# A nanobody against a Nocardiopsis CdiI immunity protein

The surface this nanobody covers on its target, a CdiI immunity protein domain-containing protein from Nocardiopsis, has two parts. One is the N-terminal stretch from His3 to Leu9. The other runs from Leu60 along a helix bearing Glu64, Lys67, Leu68, Gly71 and Ser72. The nanobody's CDR3 reaches both, while CDR1 and CDR2 lie against the helix.

Target sequence: MEHPTMEELSDIEEAFGIYLHQDWTIDGNTLEEVFHENDGFEGFRIGVKKGARLLIDSELTELELEKLIAGSWGVGYEPEVEGFENWRSALREIVRLCEAYDQEA

Starting nanobody: QVQLVESGGGLVQPGGSLRLSCAASGSIDRITFMGWYRQAPGEQRESVASMDENGRAYYADSVKGRFTISRDNAKNTVALQMNSLKPEDTAVYYCHALAIVEGYYVDYWGQGTQVTVSS

Backbone model:
Amino acid sequence: MEHPTMEELSDIEEAFGIYLHQDWTIDGNTLEEVFHENDGFEGFRIGVKKGARLLIDSELTELELEKLIAGSWGVGYEPEVEGFENWRSALREIVRLCEAYDQEA
Amino acid sequence: QVQLVESGGGLVQPGGSLRLSCAASGSIDRITFMGWYRQAPGEQRESVASMDENGRAYYADSVKGRFTISRDNAKNTVALQMNSLKPEDTAVYYCHALAIVEGYYVDYWGQGTQVTVSS
């Protein structure tokens, strides 16, 4: 089974820990607000986009993504509570937001 | 070479108990999560219970309150205590781990152990 490496996911793991932690709503009410209104996110944008795409394209199940992201990485953001079907849906939105930044650069 | 070795399956009457055990051996950096899936004939493999590296347990709704997963951190071993067993629990139970080996996330599966709940 091909999965991403730890190194390939290091930026998305770190960014999620900073911006999507257990109290993430202090940074914004939506993914767009969190990522647009925090200047520090810009430094992670390329690595987050890469990591998100790798997770979307991986063979990890949705349950495995939850155990990795919410469990192992300690992320407090909950896609289903926030209106997404699952983690892949939220990760696709994150890719879209990162691509919007690319157009603005 | 990483291997998952299961034990503890068998035949039991409804209402009975079994304890499954799974040990991971080999050169492993760490185990992200480890647990149990099951598969009945003609059905897809489904998650039963798992535990992540921080000790959080996850259970299928159909087994909550009857099954308990536990972990021996020193030995890379998980166990599944299965109480109040029902005929619908009949399946091959597979140990599964998502591990990190030489910087890579890798899935490992056990060979499977048969659990049969029948009068």
């Amino acid at each position: 089974m091909e999965h991403p490496t730890m190194e390939e996911l290091s930026d998305i793991e770190e960014a999620f820990g900073i911006y999507l932690h257990q109290d993430w709503t202090i940074d914004g009410n939506t993914l767009e607000e969190v990522f647009h209104e925090n200047d520090g996110f810009e430094g992670f944008r390329i690595g987050v986009k890469k990591g998100a795409r790798l997770l979307i394209d991986s063979e990890l199940t949705e349950l495995e993504l939850e155990k990795l992201i919410a469990g192992s990485w300690g992320v407090g953001y909950e896609p289903e509570v926030e209106g997404f079907e699952n983690w892949r849906s939220a990760l696709r939105e994150i890719v879209r937001l990162c691509e919007a930044y690319d157009q603005e650069a | 070479q990483v291997q998952l070795v299961e034990s503890g399956g068998g035949l039991v009457q409804p209402g009975g108990s079994l304890r499954l055990s799974c040990a991971a051996s080999g050169s492993i950096d760490r185990i992200t999560f480890m647990g149990w899936y099951r598969q009945a004939p003609g059905e897809q493999r489904e998650s039963v219970a798992s535990m992540d590296e921080n000790g959080r347990a996850y259970y299928a709704d159909s087994v909550k309150g009857r099954f308990t997963i536990s972990r021996d951190n020193a030995k890379n071993t998980v166990a599944l205590q299965m109480n109040s067993l029902k005929p619908e629990d009949t399946a091959v139970y597979y140990c599964h781990a998502l591990a990190i080996v030489e910087g890579y996330y890798v899935d490992y599966w056990g060979q499977g152990t048969q659990v049969t709940v029948s009068s």

All structures and binding effects here are computational predictions, with no experimental measurements behind them. Numbering is sequential along each chain rather than by an antibody scheme. Every replacement is in the nanobody, and each candidate is built on and compared with the reference, the best design so far.

## 1. Arg30Trp

The predicted outcome of Arg30Trp in CDR1 is essentially no change in engagement of the target. The arginine only grazes target Met6 and Ser72, and the tryptophan finds no lasting contact, so little seems to be at stake. The starting design remains the reference.

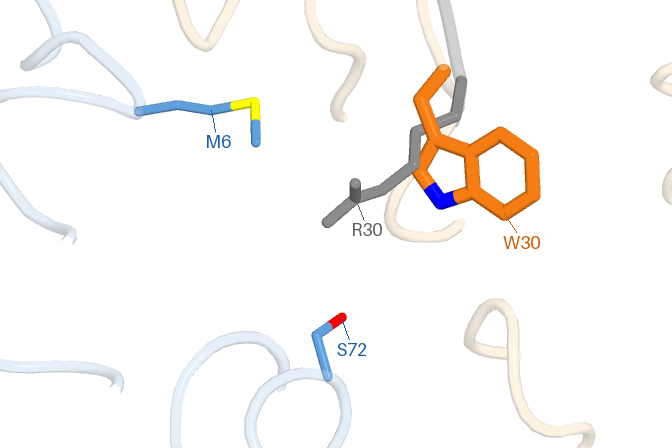
Arg30Trp beside target Met6 and Ser72, with the old side chain gray, the new one orange and target residues blue. Throughout, dashed lines are the polar contacts of just the one model drawn; the discussion ignores those that don't recur across predictions.

## 2. His96Arg

His96Arg in CDR3 is predicted to destabilize the complex severely. The histidine hydrogen-bonds to target Glu64, whereas the arginine variant cannot be placed reliably on the target. Arginine could in principle pair with glutamate, but its longer side chain may not fit here. His96 stays.

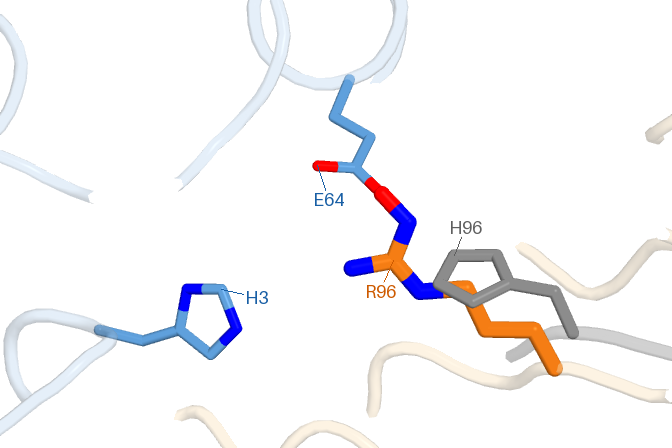
His96Arg with target His3 and Glu64.

## 3. Arg30Tyr and Ile100Tyr

The consequence of Arg30Tyr with Ile100Tyr is much weaker predicted binding. Ile100 in CDR3 rests against target Met6, and the variant has no dependable binding mode. Since position 30 has tolerated tryptophan, crowding at 100 is the likelier cause, though the pair cannot establish that. Neither is kept.

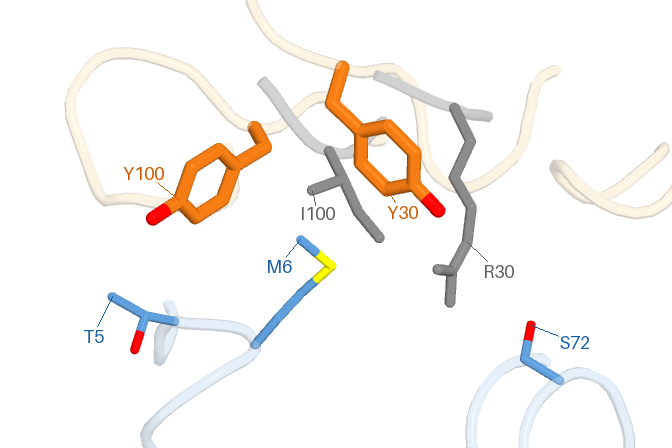
Ile100Tyr and Arg30Tyr with target Thr5, Met6 and Ser72.

## 4. Phe33Ala and Tyr58Lys

For Phe33Ala with Tyr58Lys, the computed outcome is a loss of engagement. Phe33 in CDR1 lies against target Glu64 and Lys67, and Tyr58 in CDR2 also covers Lys67. With both rings gone, the placement becomes uncertain. Lost packing or repulsion between the new lysine and Lys67 could be responsible, and both replacements are dropped.

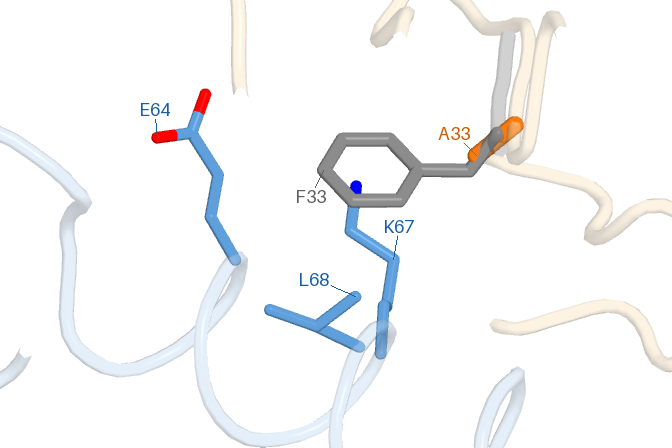
Phe33Ala, with the variant laid onto the earlier design's pose, beside target Glu64, Lys67 and Leu68.

## 5. Glu53Asp

Glu53Asp in CDR2 is predicted to stabilize the complex. Both acids hydrogen-bond to target Ser72, but the aspartate also packs against it. Being a methylene shorter, it probably holds the same bond at closer range with less flexibility to lose. This candidate becomes the reference.

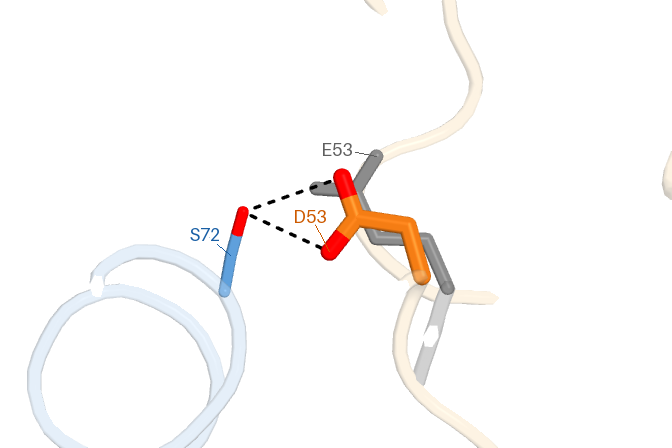
Glu53Asp with target Ser72.

## 6. Ile100Trp

Ile100Trp greatly weakens modelled binding. The isoleucine's contact with target Met6 gives way to a complex with no well-defined arrangement. Here position 100 changes alone, which supports the idea that a large ring does not fit beside the methionine. The reference stands.

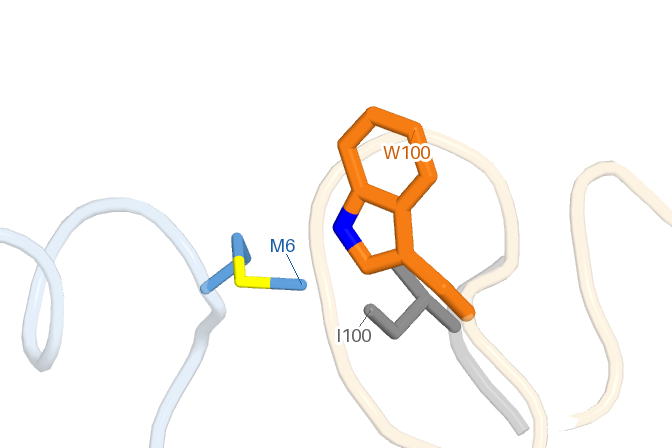
Ile100Trp with target Met6.

## 7. Leu98Ile

The predicted outcome of Leu98Ile in CDR3 is a large loss of engagement. Leu98 makes a hydrophobic contact with target Leu60, yet its isomer yields no reliable placement. Branching next to the backbone may disturb the packing or the loop's shape, though the contacts cannot tell us. Leucine stays.

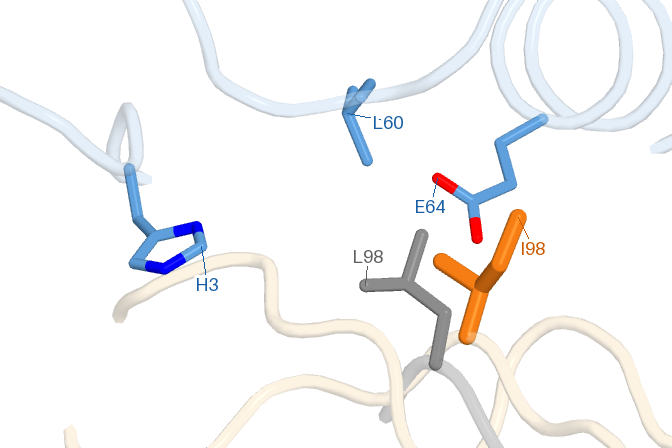
Leu98Ile with target His3, Leu60 and Glu64.

## 8. Leu98Ser

Leu98Ser destabilizes the modelled complex severely, again leaving its arrangement unresolved. A small polar side chain presumably cannot replace the nonpolar surface that leucine offers target Leu60. The reference is unchanged.

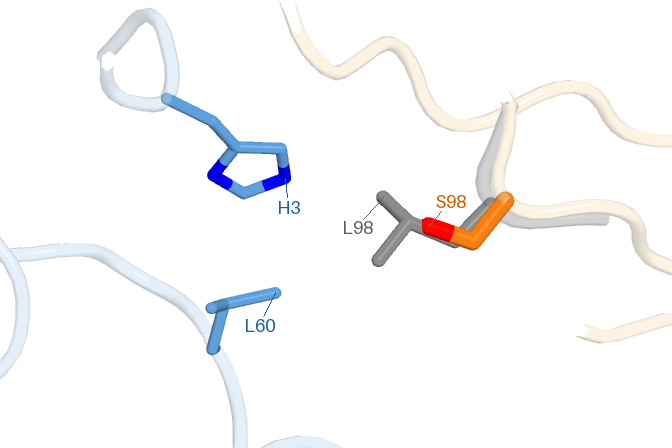
Leu98Ser, with the variant laid onto the earlier design's pose, beside target His3 and Leu60.

## 9. Tyr58Phe and Ile100Val

The consequence of Tyr58Phe with Ile100Val is stronger predicted binding. Tyr58 packs only against target Lys67, whereas Phe58 also reaches Glu66 and Gly71. The smaller Val100 still meets target Met6. Elsewhere, framework Ser47 gains a hydrogen bond to target Lys67 and binder Asp52 settles against target Ser72, although binder Asp107 loses its packing on target His3.

Removing the hydroxyl may let the ring sit closer to the helix, but the credit cannot be divided between the replacements. Both enter the new reference.

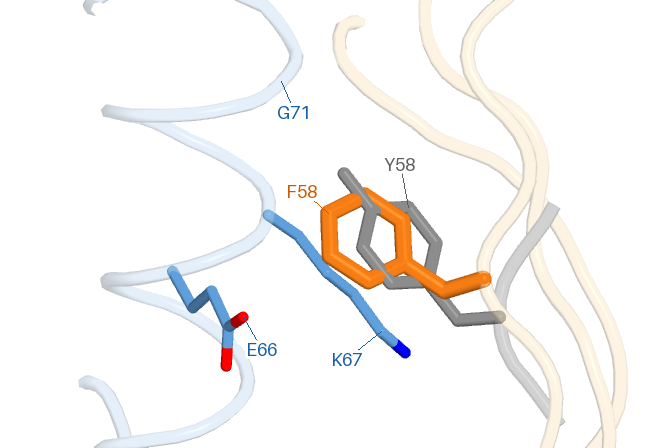
Tyr58Phe with target Glu66, Lys67 and Gly71.

## 10. Leu98Phe

For Leu98Phe, the computed outcome is a loss of engagement. The ring keeps the contact with target Leu60 and adds one with His3, but the backbone hydrogen bond between binder Tyr105 and target Pro4 disappears. The extra bulk may nudge CDR3 out of register with the N-terminal stretch. Leucine is retained.

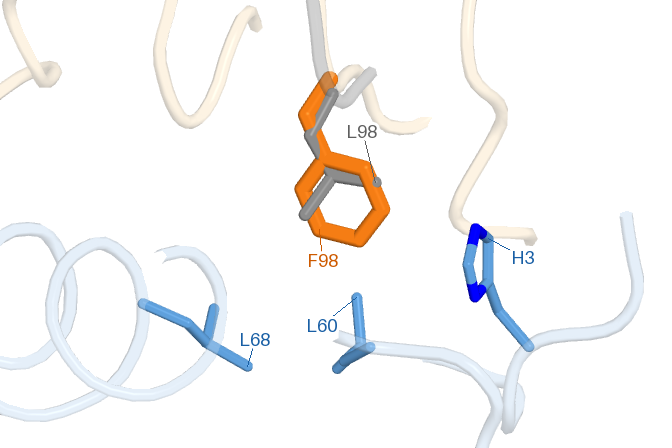
Leu98Phe with target His3, Leu60 and Leu68.

## 11. Asp107Ser

Asp107Ser in CDR3 leaves the predicted stability of the complex about the same. The aspartate touches target Met1 and hydrogen-bonds to His3, but sits near the like charge of Glu64. Serine gives up those contacts and hydrogen-bonds to Glu64 instead.

Binder Tyr37, His96 and Tyr104 gain packing on target Leu63, Glu64 and His3, respectively, while binder Asn54 loses its bond to the backbone of target Gly71. The gains and losses apparently cancel, and Asp107 stays.

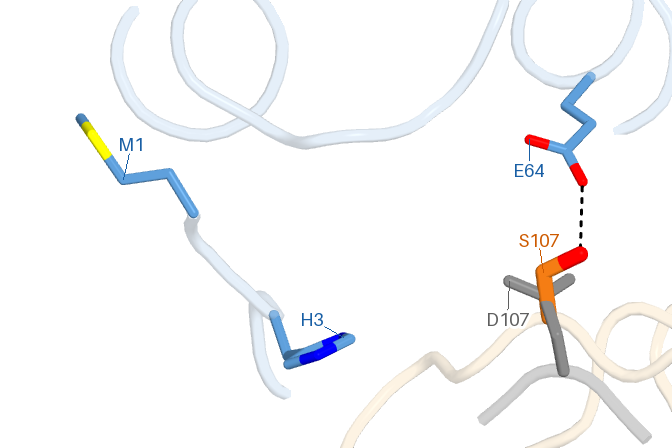
Asp107Ser with target Met1, His3 and Glu64.

## 12. Phe58Tyr and Tyr105Leu

Phe58Tyr with Tyr105Leu weakens predicted binding. Tyr105 in CDR3 spans target His3, Thr5, Met6, Leu9 and Leu68, with a backbone bond to Pro4, whereas leucine reaches only His3 and Met6. Tyr58 falls back to target Lys67 alone, and the contacts of binder Ser47 with Lys67 and binder Asp52 with Ser72 vanish. Either replacement could account for the loss, and neither is kept.

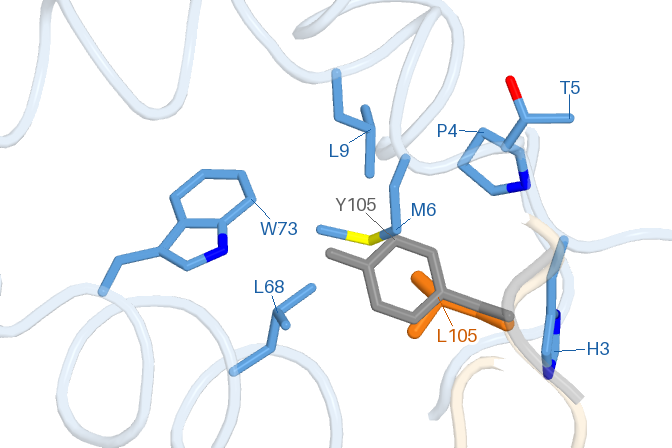
Tyr105Leu with target His3, Pro4, Thr5, Met6, Leu9, Leu68 and Trp73.

## 13. Arg30Trp

On the current reference, the predicted outcome of Arg30Trp is no real change in engagement. Arg30 now packs against target Met6, and tryptophan again finds no stable partner. That contact therefore seems to be worth little. The reference keeps its arginine.

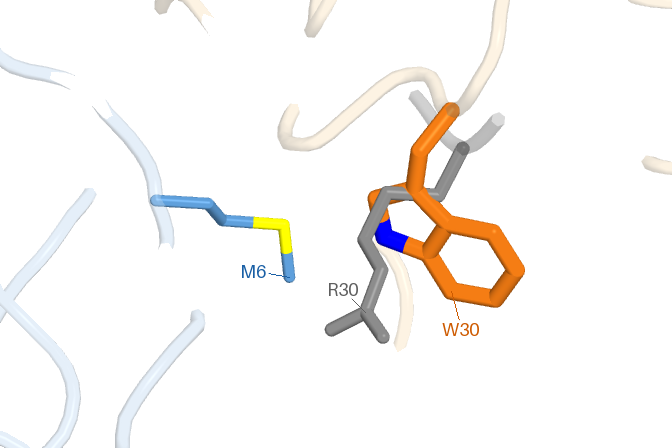
Arg30Trp with target Met6.

## 14. Tyr104Arg

Tyr104Arg in CDR3 stabilizes the modelled complex. Arginine preserves the tyrosine's packing on target Thr5 and adds a hydrogen bond to the backbone of His3. A long, flexible donor suits an exposed stretch of main chain, and its positive charge may also help against this acidic target. This is the new reference.

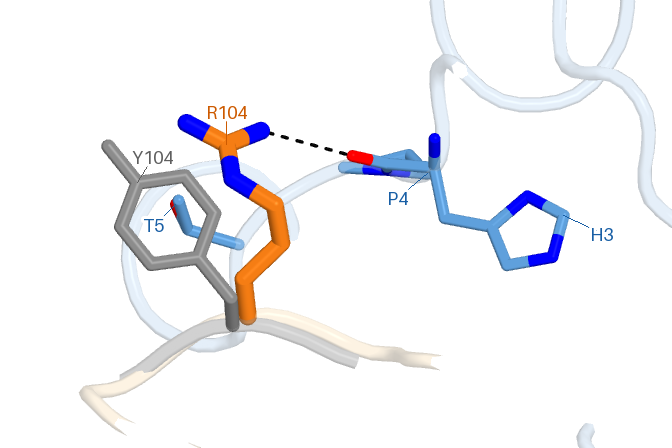
Tyr104Arg with target His3, Pro4 and Thr5.

## 15. Thr32Tyr and Asp107Gly

The consequence of Thr32Tyr with Asp107Gly is much weaker predicted binding. Thr32 in CDR1 only brushes target Leu68 and Ser72, while tyrosine packs against Ser72. Glycine removes the charge near target Glu64 but forfeits Asp107's hydrogen bond to His3 and hardly reaches Leu60 or Glu64.

Binder Arg104 and Tyr105 gain contacts with target His3, and binder Tyr37 with Leu63. However, binder Ser47 and Ser50 lose target Lys67, and binder Arg30 loses Met6. The new ring might shift the nanobody, or glycine might loosen CDR3. Both are discarded.

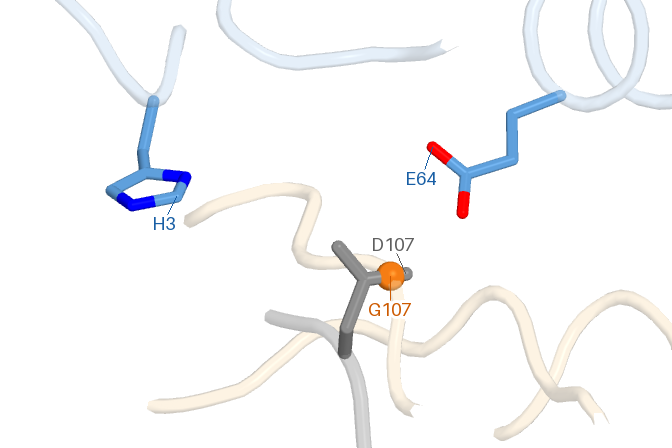
Asp107Gly with target His3 and Glu64.

## 16. Leu98Thr

For Leu98Thr, the computed outcome is a large loss of engagement, with no trustworthy placement. Threonine is short and polar like serine and branched like isoleucine. All the variants here suggest that the site beside target Leu60 needs leucine's particular shape as well as its hydrophobicity. The reference stands.

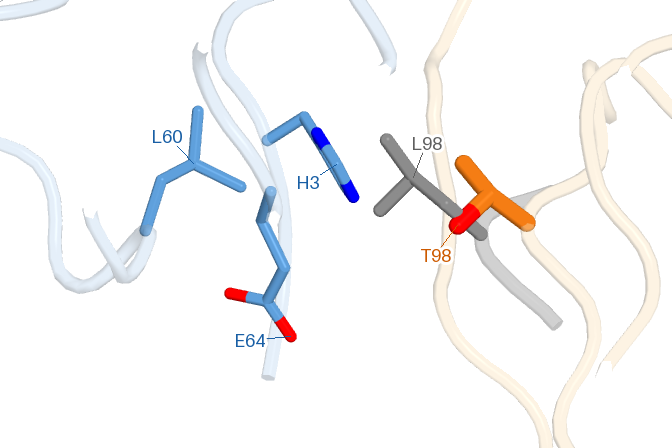
Leu98Thr with target His3, Leu60 and Glu64.

## 17. Ser50Thr and Arg104Tyr

Ser50Thr with Arg104Tyr is predicted to destabilize the complex. Thr50 in CDR2 keeps the packing on target Lys67 and adds a hydrogen bond to it. Tyr104 still rests on target Thr5 but loses the bond to the His3 backbone. Reversing the gain of candidate 14 could explain the result, leaving threonine's own effect unknown. Neither is kept.

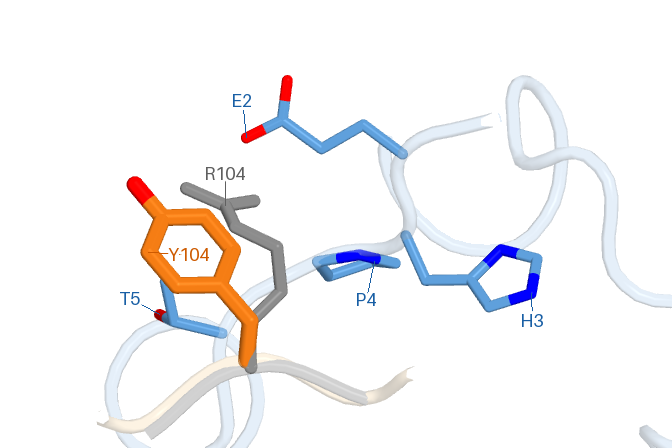
Arg104Tyr with target Glu2, His3, Pro4 and Thr5.

## The best design and what the target wants

Candidate 14 is the best overall, carrying Glu53Asp, Tyr58Phe, Ile100Val and Tyr104Arg. Its interface is modelled with confidence, and it is predicted to bind far better than the starting nanobody.

Final nanobody: QVQLVESGGGLVQPGGSLRLSCAASGSIDRITFMGWYRQAPGEQRESVASMDDNGRAFYADSVKGRFTISRDNAKNTVALQMNSLKPEDTAVYYCHALAVVEGRYVDYWGQGTQVTVSS

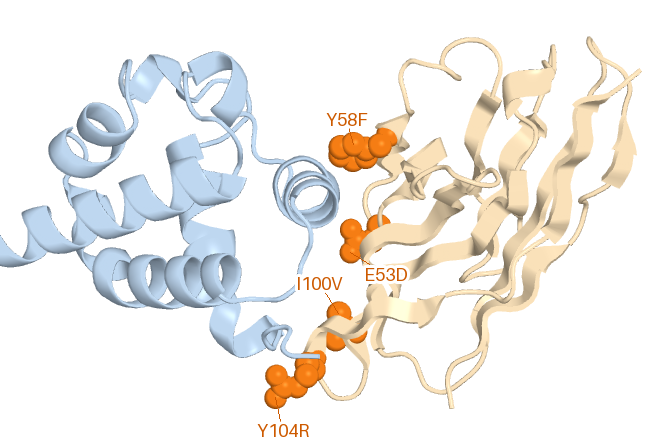
The whole final complex, with the target pale blue, the nanobody pale orange and side chains that differ from the start as orange spheres.

At the target's N-terminus, the predictions favor a CDR3 that follows the main chain, with binder Gly103, Arg104 and Tyr105 bonding to the backbones of target Met6, His3 and Pro4, respectively. Tyr105 also bridges to target Leu68, and a compact aliphatic residue at binder position 100 suits target Met6.

Around the helix, they favor binder Leu98 against target Leu60, His96 bonded to target Glu64, and the short acid Asp53 at target Ser72. Target Lys67 is flanked by binder Phe33, Phe58, Ser47 and Ser50, although these were never tested singly. Binder position 30 tolerates tryptophan and 107 tolerates serine, without predicted gain.

The predictions argue against arginine at binder position 96, large rings at 100, any of the tested substitutes for Leu98, and removing the rings at 33 and 58 together. Throughout, they favor small adjustments that preserve the existing fit over added bulk.